Side-chain edits in a nanobody designed against a SARP family transcriptional activator

A largely helical protein surface on which arginines and acidic residues lie among nonpolar side chains poses a double problem. A binder has to cover the nonpolar patches without stripping water from charges that it cannot pair. The site considered here, on a DNA-binding SARP family transcriptional activator from Actinomycetes, was of this kind, and the binder was a nanobody (VHH). All structures and binding outcomes were computed predictions, and none was measured in the laboratory.

Target sequence: MDHAPDRLRFAVLGPVRAWRAGTELDLGTRQQRAVLVALLLRRGCPVSADELIDGVWGEEPPRTALGAVRTYVSRLRHLLEPAKVDRRSRTVLVSIGDGYALRTGRDATDLDLFERLLGQARTARMAGDLDVACRAVQQALRLWRGEPMVDIPGPFAAGRRLAMSERGRSAMELRIELDLAAGRYDEAGAELFALVAEYPLRERLTELLMVALYSAGRQAEALAAYTRTRRVLDDRLGIDPGPRLRDLHRRILTADCETLMTTVDGMVR

Starting nanobody sequence: EVQLVESGGGLVQTGDSLRLSCAASGSLFDGYSMAWFRQAPGKQRELVARVTSGGSTIYADFAKVRFTISRDTAKQTVYLQMSSLRPEDTAVYYCAVFQGFLSYWGQGTQVTVSS

Modelled complex:
């Protein structure tokens, strides 16, 4: 990407923020920011006024919703277009039919950069460059500044927040997988004890903890970790562990050690 | 970049009390949690206590009665009050912060409990 002084950058992996040429922009109210993210995350595809209304208010929009959307779009356009640009020169927030599109450059969002860094990490892992892969995932995770689009109202932001948070958790799991592949069982194990306590329904973390413990010669504790997660799944959801976690438990019980690292390598997909 | 500095460790006798402190420097967002871990020689690092982002506390079984974790959010500081110390509490005690999908760890402070 170039270094143009008017280059826009956006953050959505936390509080919603924007900059032009390094200077932060005042994006206004939470509802105005909700309109911004609905346009931004559609990656240049047109979004109708009705879609924006649904994204911000859902089932019960105010009767003034259309006017509010038009006002928010007008304010965002003023902020995002280069200064002193006439109507014919608008290139960022454009009107298309009865809707709008937000056009940004490559890697304009922290989300875009996050996904590209994950791609780099997977490529490095495939090449056997575990330290490079670890650094790329750590760089990707450092882009997160908290809950995605925190305090942004409406069902669009809520739904996207859930999907983005899942991507972040998957990247965290990849980082830990890379630590285990590099033999860093002690540090990974300590972190995994804390993570399983925070995300007790996330079976992948229990899988990784069991691998770390077993690899450190602590197979009784690995089996105990399975039992604790089985109880939480049953108590909260009324379900049994999934097939991947059950298979890992069986392999540890039968001392089928040669497949454990293959199980770690295959779990990212 | 976040740095964690532990203090308050030292040599004490069985039955003594000790208060560990850990201050985080650098920018932290709302919604972080802080914890104390310990690692005895030749053993793996284990959770001692944790204060979640919502303010709830979680303790390991050995710590539930004798140890108290607390946090000063304004100072980005976590404390561990340890009482009725035993020789088996001898370990390096580590402070940790969990924020987003990353963890930050201190260098540790040595606690030694003589018989």
């Amino acid at each position: 990407m170039d270094h143009a002084p008017d280059r826009l950058r956006f953050a959505v992996l936390g509080p919603v923020r924007a900059w032009r040429a390094g200077t932060e922009l005042d994006l206004g109210t939470r509802q105005q920011r909700a309109v911004l993210v609905a346009l931004l995350l559609r990656r240049g595809c047109p979004v109708s006024a009705d879609e924006l209304i649904d994204g911000v208010w859902g089932e019960e929009p105010p009767r003034t919703a259309l006017g509010a959307v038009r006002t928010y779009v007008s304010r965002l356009r003023h902020l995002l277009e280069p200064a002193k640009v006439d109507r014919r020169s608008r290139t960022v927030l454009v009107s298309i039919g009865d809707g709008y599109a937000l056009r940004t450059g490559r890697d304009a969002t922290d989300l875009d950069l996050f996904e590209r860094l994950l791609g780099q990490a997977r490529t490095a892992r495939m090449a056997g460059d575990l330290d490079v892969a670890c650094r790329a995932v750590q760089q990707a995770l450092r882009l997160w500044r908290g809950e995605p689009m925190v305090d942004i109202p409406g069902p669009f932001a809520a739904g996207r927040r859930l999907a983005m948070s899942e991507r972040g958790r998957s990247a965290m799991e990849l980082r830990i997988e890379l630590d285990l592949a590099a033999g860093r069982y002690d540090e990974a194990g300590a972190e995994l004890f804390a993570l399983v306590a925070e995300y007790p329904l996330r079976e992948r973390l229990t899988e990784l903890l069991m691998v770390a413990l077993y690899s450190a010669g602590r197979q009784a504790e690995a089996l105990a970790a399975y039992t604790r997660t089985r109880r939480v799944l049953d108590d909260r959801l009324g379900i049994d562990p999934g097939p991947r976690l059950r298979d890992l438990h069986r392999r540890i019980l039968t001392a089928d050690c040669e497949t454990l690292m293959t199980t770690v390598d295959g779990m990212v997909r | 970049e976040v740095q964690l500095v532990e203090s308050g460790g030292g040599l004490v006798q069985t039955g003594d009390s000790l208060r560990l402190s850990c201050a985080a420097s650098g920018s932290l967002f709302d919604g972080y949690s802080m914890a104390w871990f310990r690692q005895a020689p030749g053993k793996q690092r284990e959770l001692v206590a944790r204060v979640t982002s919502g303010g709830s506390t979680i303790y390991a079984d050995f710590a539930k009665v004798r140890f108290t974790i607390s946090r000063d959010t304004a100072k980005q500081t976590v404390y561990l009050q340890m009482s009725s110390l035993r020789p088996e509490d001898t370990a390096v005690y580590y402070c940790a912060v969990f924020q987003g999908f990353l963890s930050y760890w201190g260098q540790g402070t040595q606690v030694t409990v003589s018989s």

Residues are numbered sequentially along each chain, not by an antibody scheme. In the starting model, F29 in CDR1 rested against the target loop residues W144 and R145. In CDR3, F101 lay among target L141, W144, G168, R169 and M172, L102 touched target L141 and R142, and S103 was hydrogen-bonded to target E191. Binder F37 and F98 met target A194, binder R45 met target A190, and R50 in CDR2 formed a salt bridge with target E198. Each trial was built on, and compared with, the best design up to that point, called the current lead.

In trial 1, the CDR1 edit F29S was predicted to weaken binding. The phenylalanine had offered a broad nonpolar face to target W144 and R145, and the serine variant could not be placed on the target with confidence. A small hydroxyl side chain probably left too little surface against this loop, although no new contacts were available to confirm that.

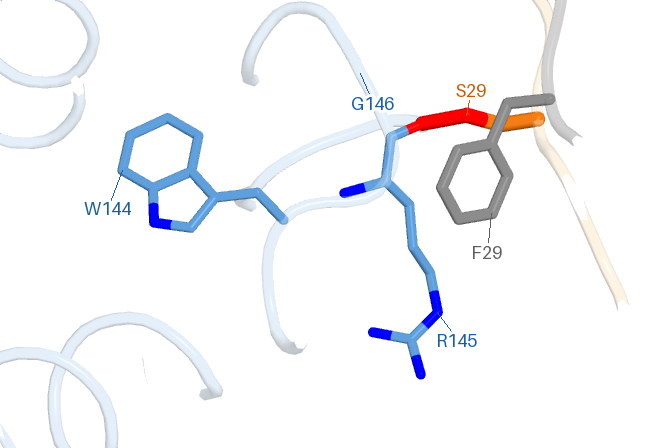
The F29S edit beside target W144, R145 and G146, with the old side chain in gray, the new one in orange and target residues in blue. The close-ups each come from a single predicted structure, whose polar contacts are dashed; a bond that most other predictions lack is treated as absent in the text.

Trial 2 combined F29L with L102Y in CDR3, and the result was a poorer predicted binder. One edit replaced the ring beside target W144 and R145 with a smaller, branched group. The other put a larger, more polar ring where leucine had fitted against target L141 and R142. No dependable binding geometry emerged, and this trial could not apportion the loss between the two.

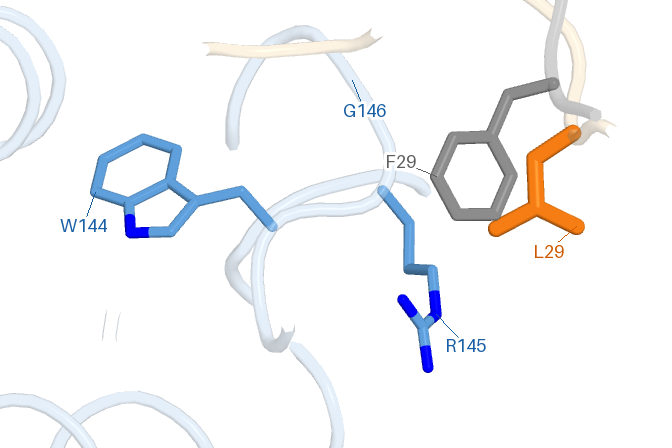
The F29L edit with target W144, R145 and G146.

With F101S, in trial 3, predicted binding was reduced. The original ring had reached between target L141 and W144 on one side and the helix carrying G168, R169 and M172 on the other. Glycine has no side chain, so G168 plausibly leaves a hollow that serine was too short to fill. The variant's position on the target was uncertain.

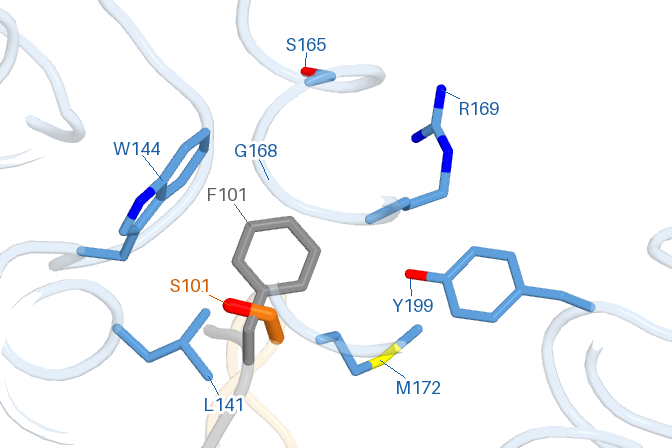
The F101S edit with target residues including L141, W144, G168, R169 and M172.

Trial 4 tested S103H, which was predicted to be harmful. The serine hydroxyl had formed a hydrogen bond with the carboxylate of target E191. Histidine can also donate a hydrogen bond, but its ring is bulkier and holds the donor farther from the backbone. A poor fit was therefore a reasonable inference, though the complex was not modelled reliably enough to show one.

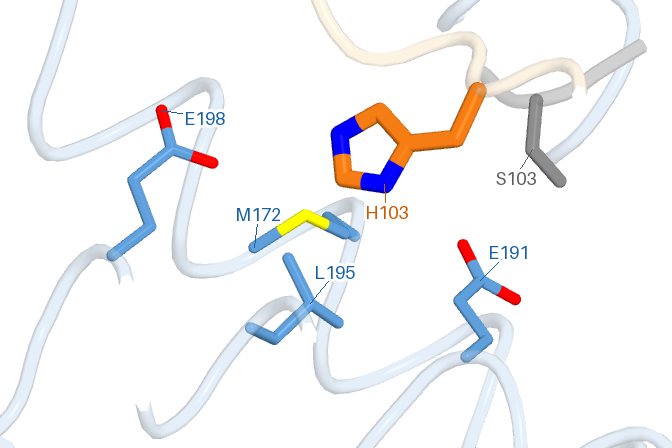
The S103H edit near target M172, E191, L195 and E198.

In trial 5, F29L was made alone, and predicted binding was weaker. Again no convincing arrangement replaced the packing of phenylalanine on target W144 and R145, suggesting that nonpolar character alone did not suffice there in the starting design. Because this edit caused a loss by itself, trial 2 was not evidence against L102Y in particular. The starting design remained the current lead.

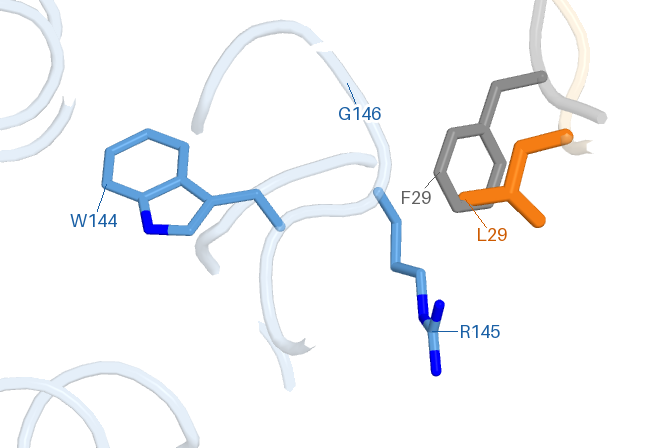
The single F29L edit next to target W144, R145 and G146.

Trial 6 introduced G31D in CDR1 and gave a better predicted binder. Neither the glycine nor the aspartate held a persistent contact with the target. The new contacts arose elsewhere, between binder F37 and target A190, binder Q44 and target D186, and binder I58 and target A197. Replacing glycine restricts the backbone, and the added negative charge might suit the arginines around the site, but the contacts established neither explanation. G31D was carried forward into the current lead.

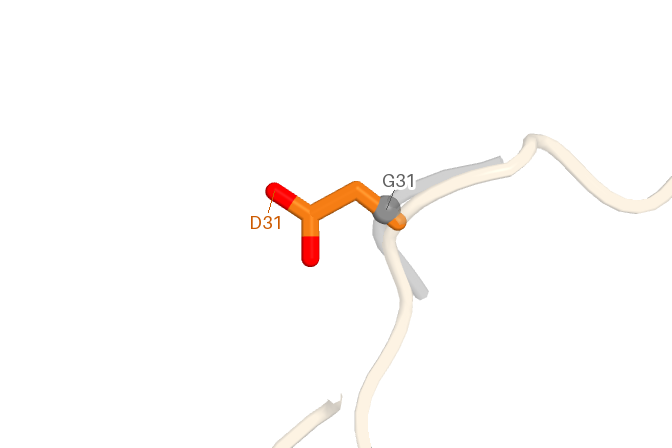
The G31D edit, with no target residue near enough to be drawn.

In trial 7, F101L was predicted to weaken binding sharply. In the current lead, F101 occupied its hollow among target L141, W144, G168, R169 and M172, and its backbone was hydrogen-bonded to target R175. The leucine variant had no trustworthy placement. Leucine is nonpolar, but it is shorter than phenylalanine and branched, so its reach or shape may have been unsuitable.

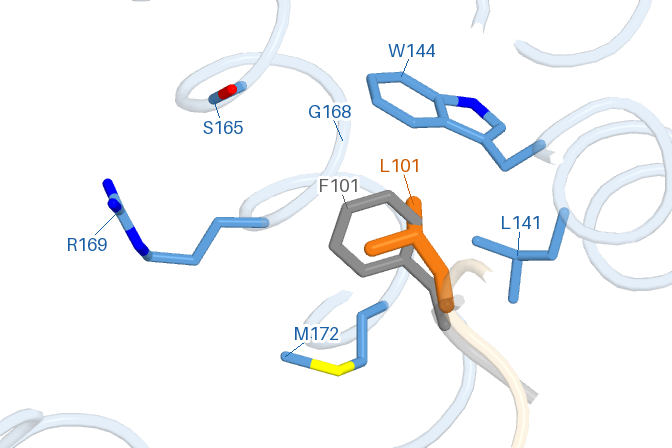
The F101L edit among target L141, W144, G168, R169 and M172.

Predicted binding was improved in trial 8 by the CDR3 edit Q99E. This exchanged an amide for a carboxylate of similar size, and neither engaged the target consistently. Elsewhere, binder S103 gained a hydrogen bond to target R175, and framework residues Q39 and W105 came against target D186 and E187, respectively. Binder F29 lost contact with target W144 and G146, and binder Q44 left target D186. The interface appeared to have shifted, but the contacts did not reveal why the edit had that effect. The current lead now carried G31D and Q99E.

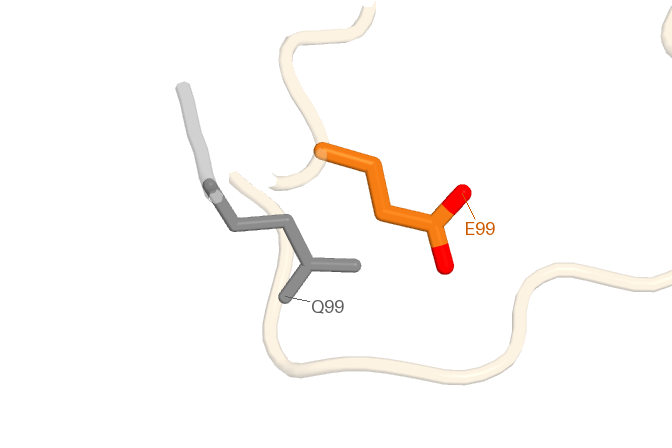
The Q99E edit, which has no target residue close enough to show.

Trial 9 made the edit F101K, and predicted binding was essentially unchanged. Lysine retained the packing on target L141, W144, G168 and M172 and the backbone hydrogen bond to target R175, losing only the contact with R169. Its long methylene chain could presumably line the hollow while leaving the charged tip near solvent. An aromatic ring was thus dispensable in this design, and reach may have been what serine and leucine lacked, although those were tested before Q99E was present. The current lead kept F101.

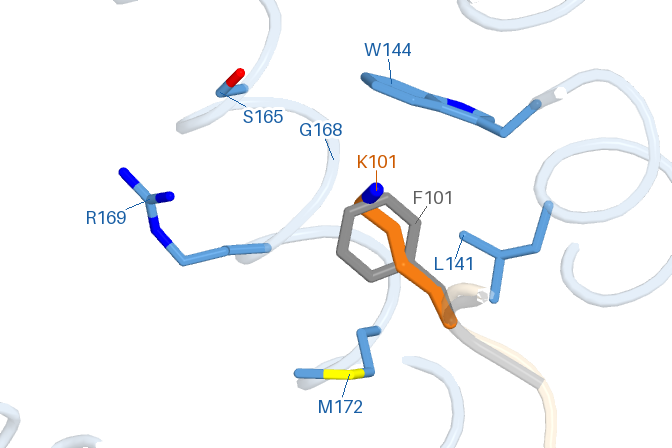
The F101K edit with target L141, W144, G168, R169 and M172.

Trial 10 applied F29L to the current lead, where it was predicted to be harmless. Phenylalanine by then touched only target R145, and leucine did the same. The contrast with trial 5 suggested that the ring mattered while it lay on target W144 and became replaceable once that contact had gone. The edit brought no clear gain and was not retained.

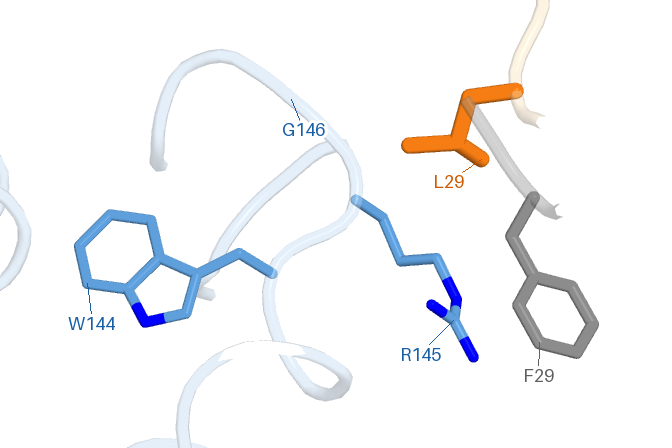
The F29L edit alongside target W144, R145 and G146.

In trial 11, F29N and G100N were made together, and predicted binding was stronger. N29 preserved the packing on target R145 and added a hydrogen bond to the backbone of target W144. In CDR3, where glycine had made no lasting contact, N100 packed on W144 and also hydrogen-bonded to its backbone. Loops often expose peptide groups that a helix would pair internally, and the asparagine amide is well suited to meeting them. Neither edit was tested alone, so the gain belonged to the pair, and both entered the current lead.

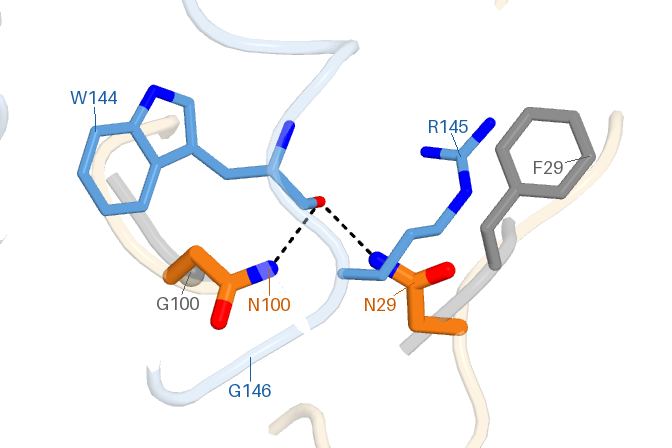
The F29N and G100N edits at target W144, R145 and G146.

Trial 12 tested N100M, which left predicted binding about the same. Methionine gave up the hydrogen bond to the target W144 backbone but packed on W144 and G146, while binder N29 gained a hydrogen bond to target R145. These contacts may have offset the loss, and the bond from position 100 was evidently not essential in the model. N100 stayed in the current lead.

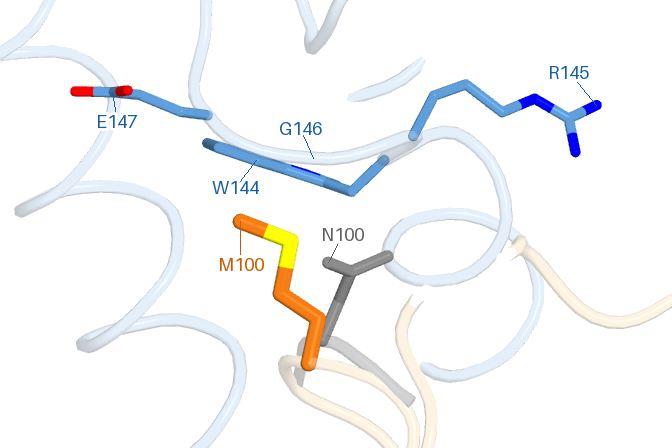
The N100M edit with target W144, R145, G146 and E147.

The CDR3 edit Y104S, in trial 13, produced a poorer predicted binder. Tyrosine had been hydrogen-bonded to target R142, whereas serine made no regular contact with the target. Both carry a hydroxyl, but serine holds it much closer to the backbone, probably too far from the arginine. The edit was not kept.

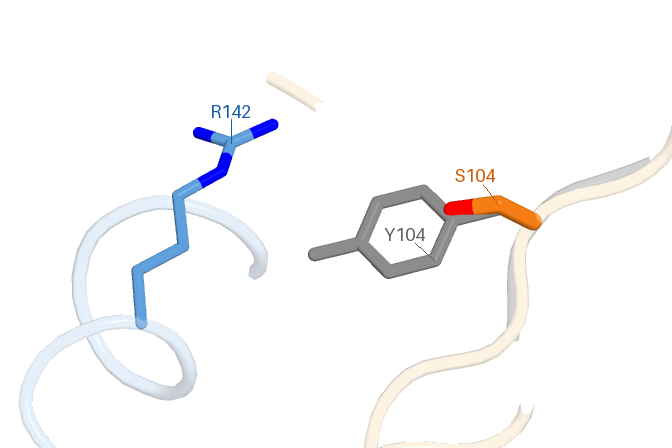
The Y104S edit and target R142.

In trial 14, S103D was predicted to be very harmful. Serine had been hydrogen-bonded to both target R175 and target E191, an arrangement suited to a hydroxyl, which can accept and donate. Aspartate could pair with the arginine, but it normally cannot donate and would set a negative charge beside the glutamate. That repulsion was a likely cause, though the variant yielded no reliable complex in which to see it.

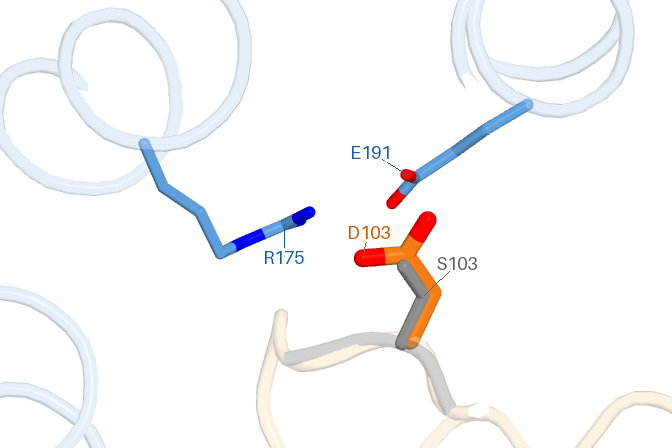
The S103D edit near target R175 and E191, with the variant laid onto the earlier design's pose.

The best design overall came from trial 11 and carried F29N, G31D, Q99E and G100N. It was a far better predicted binder than the starting nanobody, and its interface was modelled with confidence.

Final nanobody sequence: EVQLVESGGGLVQTGDSLRLSCAASGSLNDDYSMAWFRQAPGKQRELVARVTSGGSTIYADFAKVRFTISRDTAKQTVYLQMSSLRPEDTAVYYCAVFENFLSYWGQGTQVTVSS

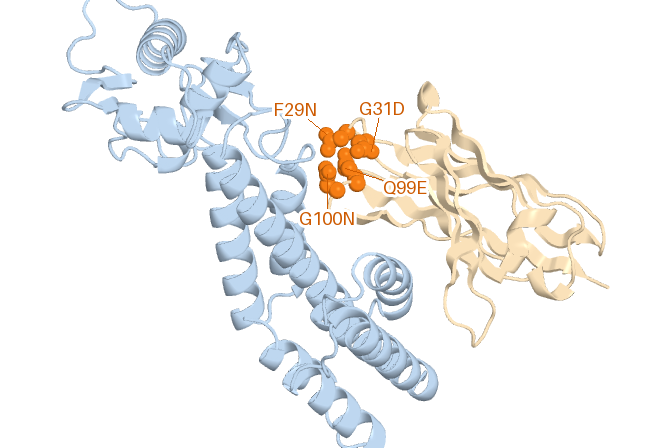
The whole final complex, with the target in pale blue, the binder in pale orange and the side chains that differ from the start as orange spheres.

Taken together, the predictions favored an interface centered on binder CDR3. Position 101 called for a side chain able to reach along target L141, W144, G168 and M172, with phenylalanine or lysine serving and the shorter serine and leucine disfavored. Position 103 favored a small hydroxyl between target R175 and E191, with histidine and especially aspartate to be avoided. Position 104 favored the reach of tyrosine toward target R142. L102 sat against target Q138, L141 and R142, but was never varied alone.

At the target's W144 and R145 loop, the predictions favored paired asparagines at binder positions 29 and 100, with methionine tolerated at 100. Shrinking F29 was disfavored while its ring still lay on W144. Acidic residues were favored at binder positions 31 and 99, despite making no stable contact. The framework completed the modelled interface, with F37, R45 and W105 on target A190, Q39 at target D186, and G42 to Q44 at target R218, although the preferences of these positions were not tested.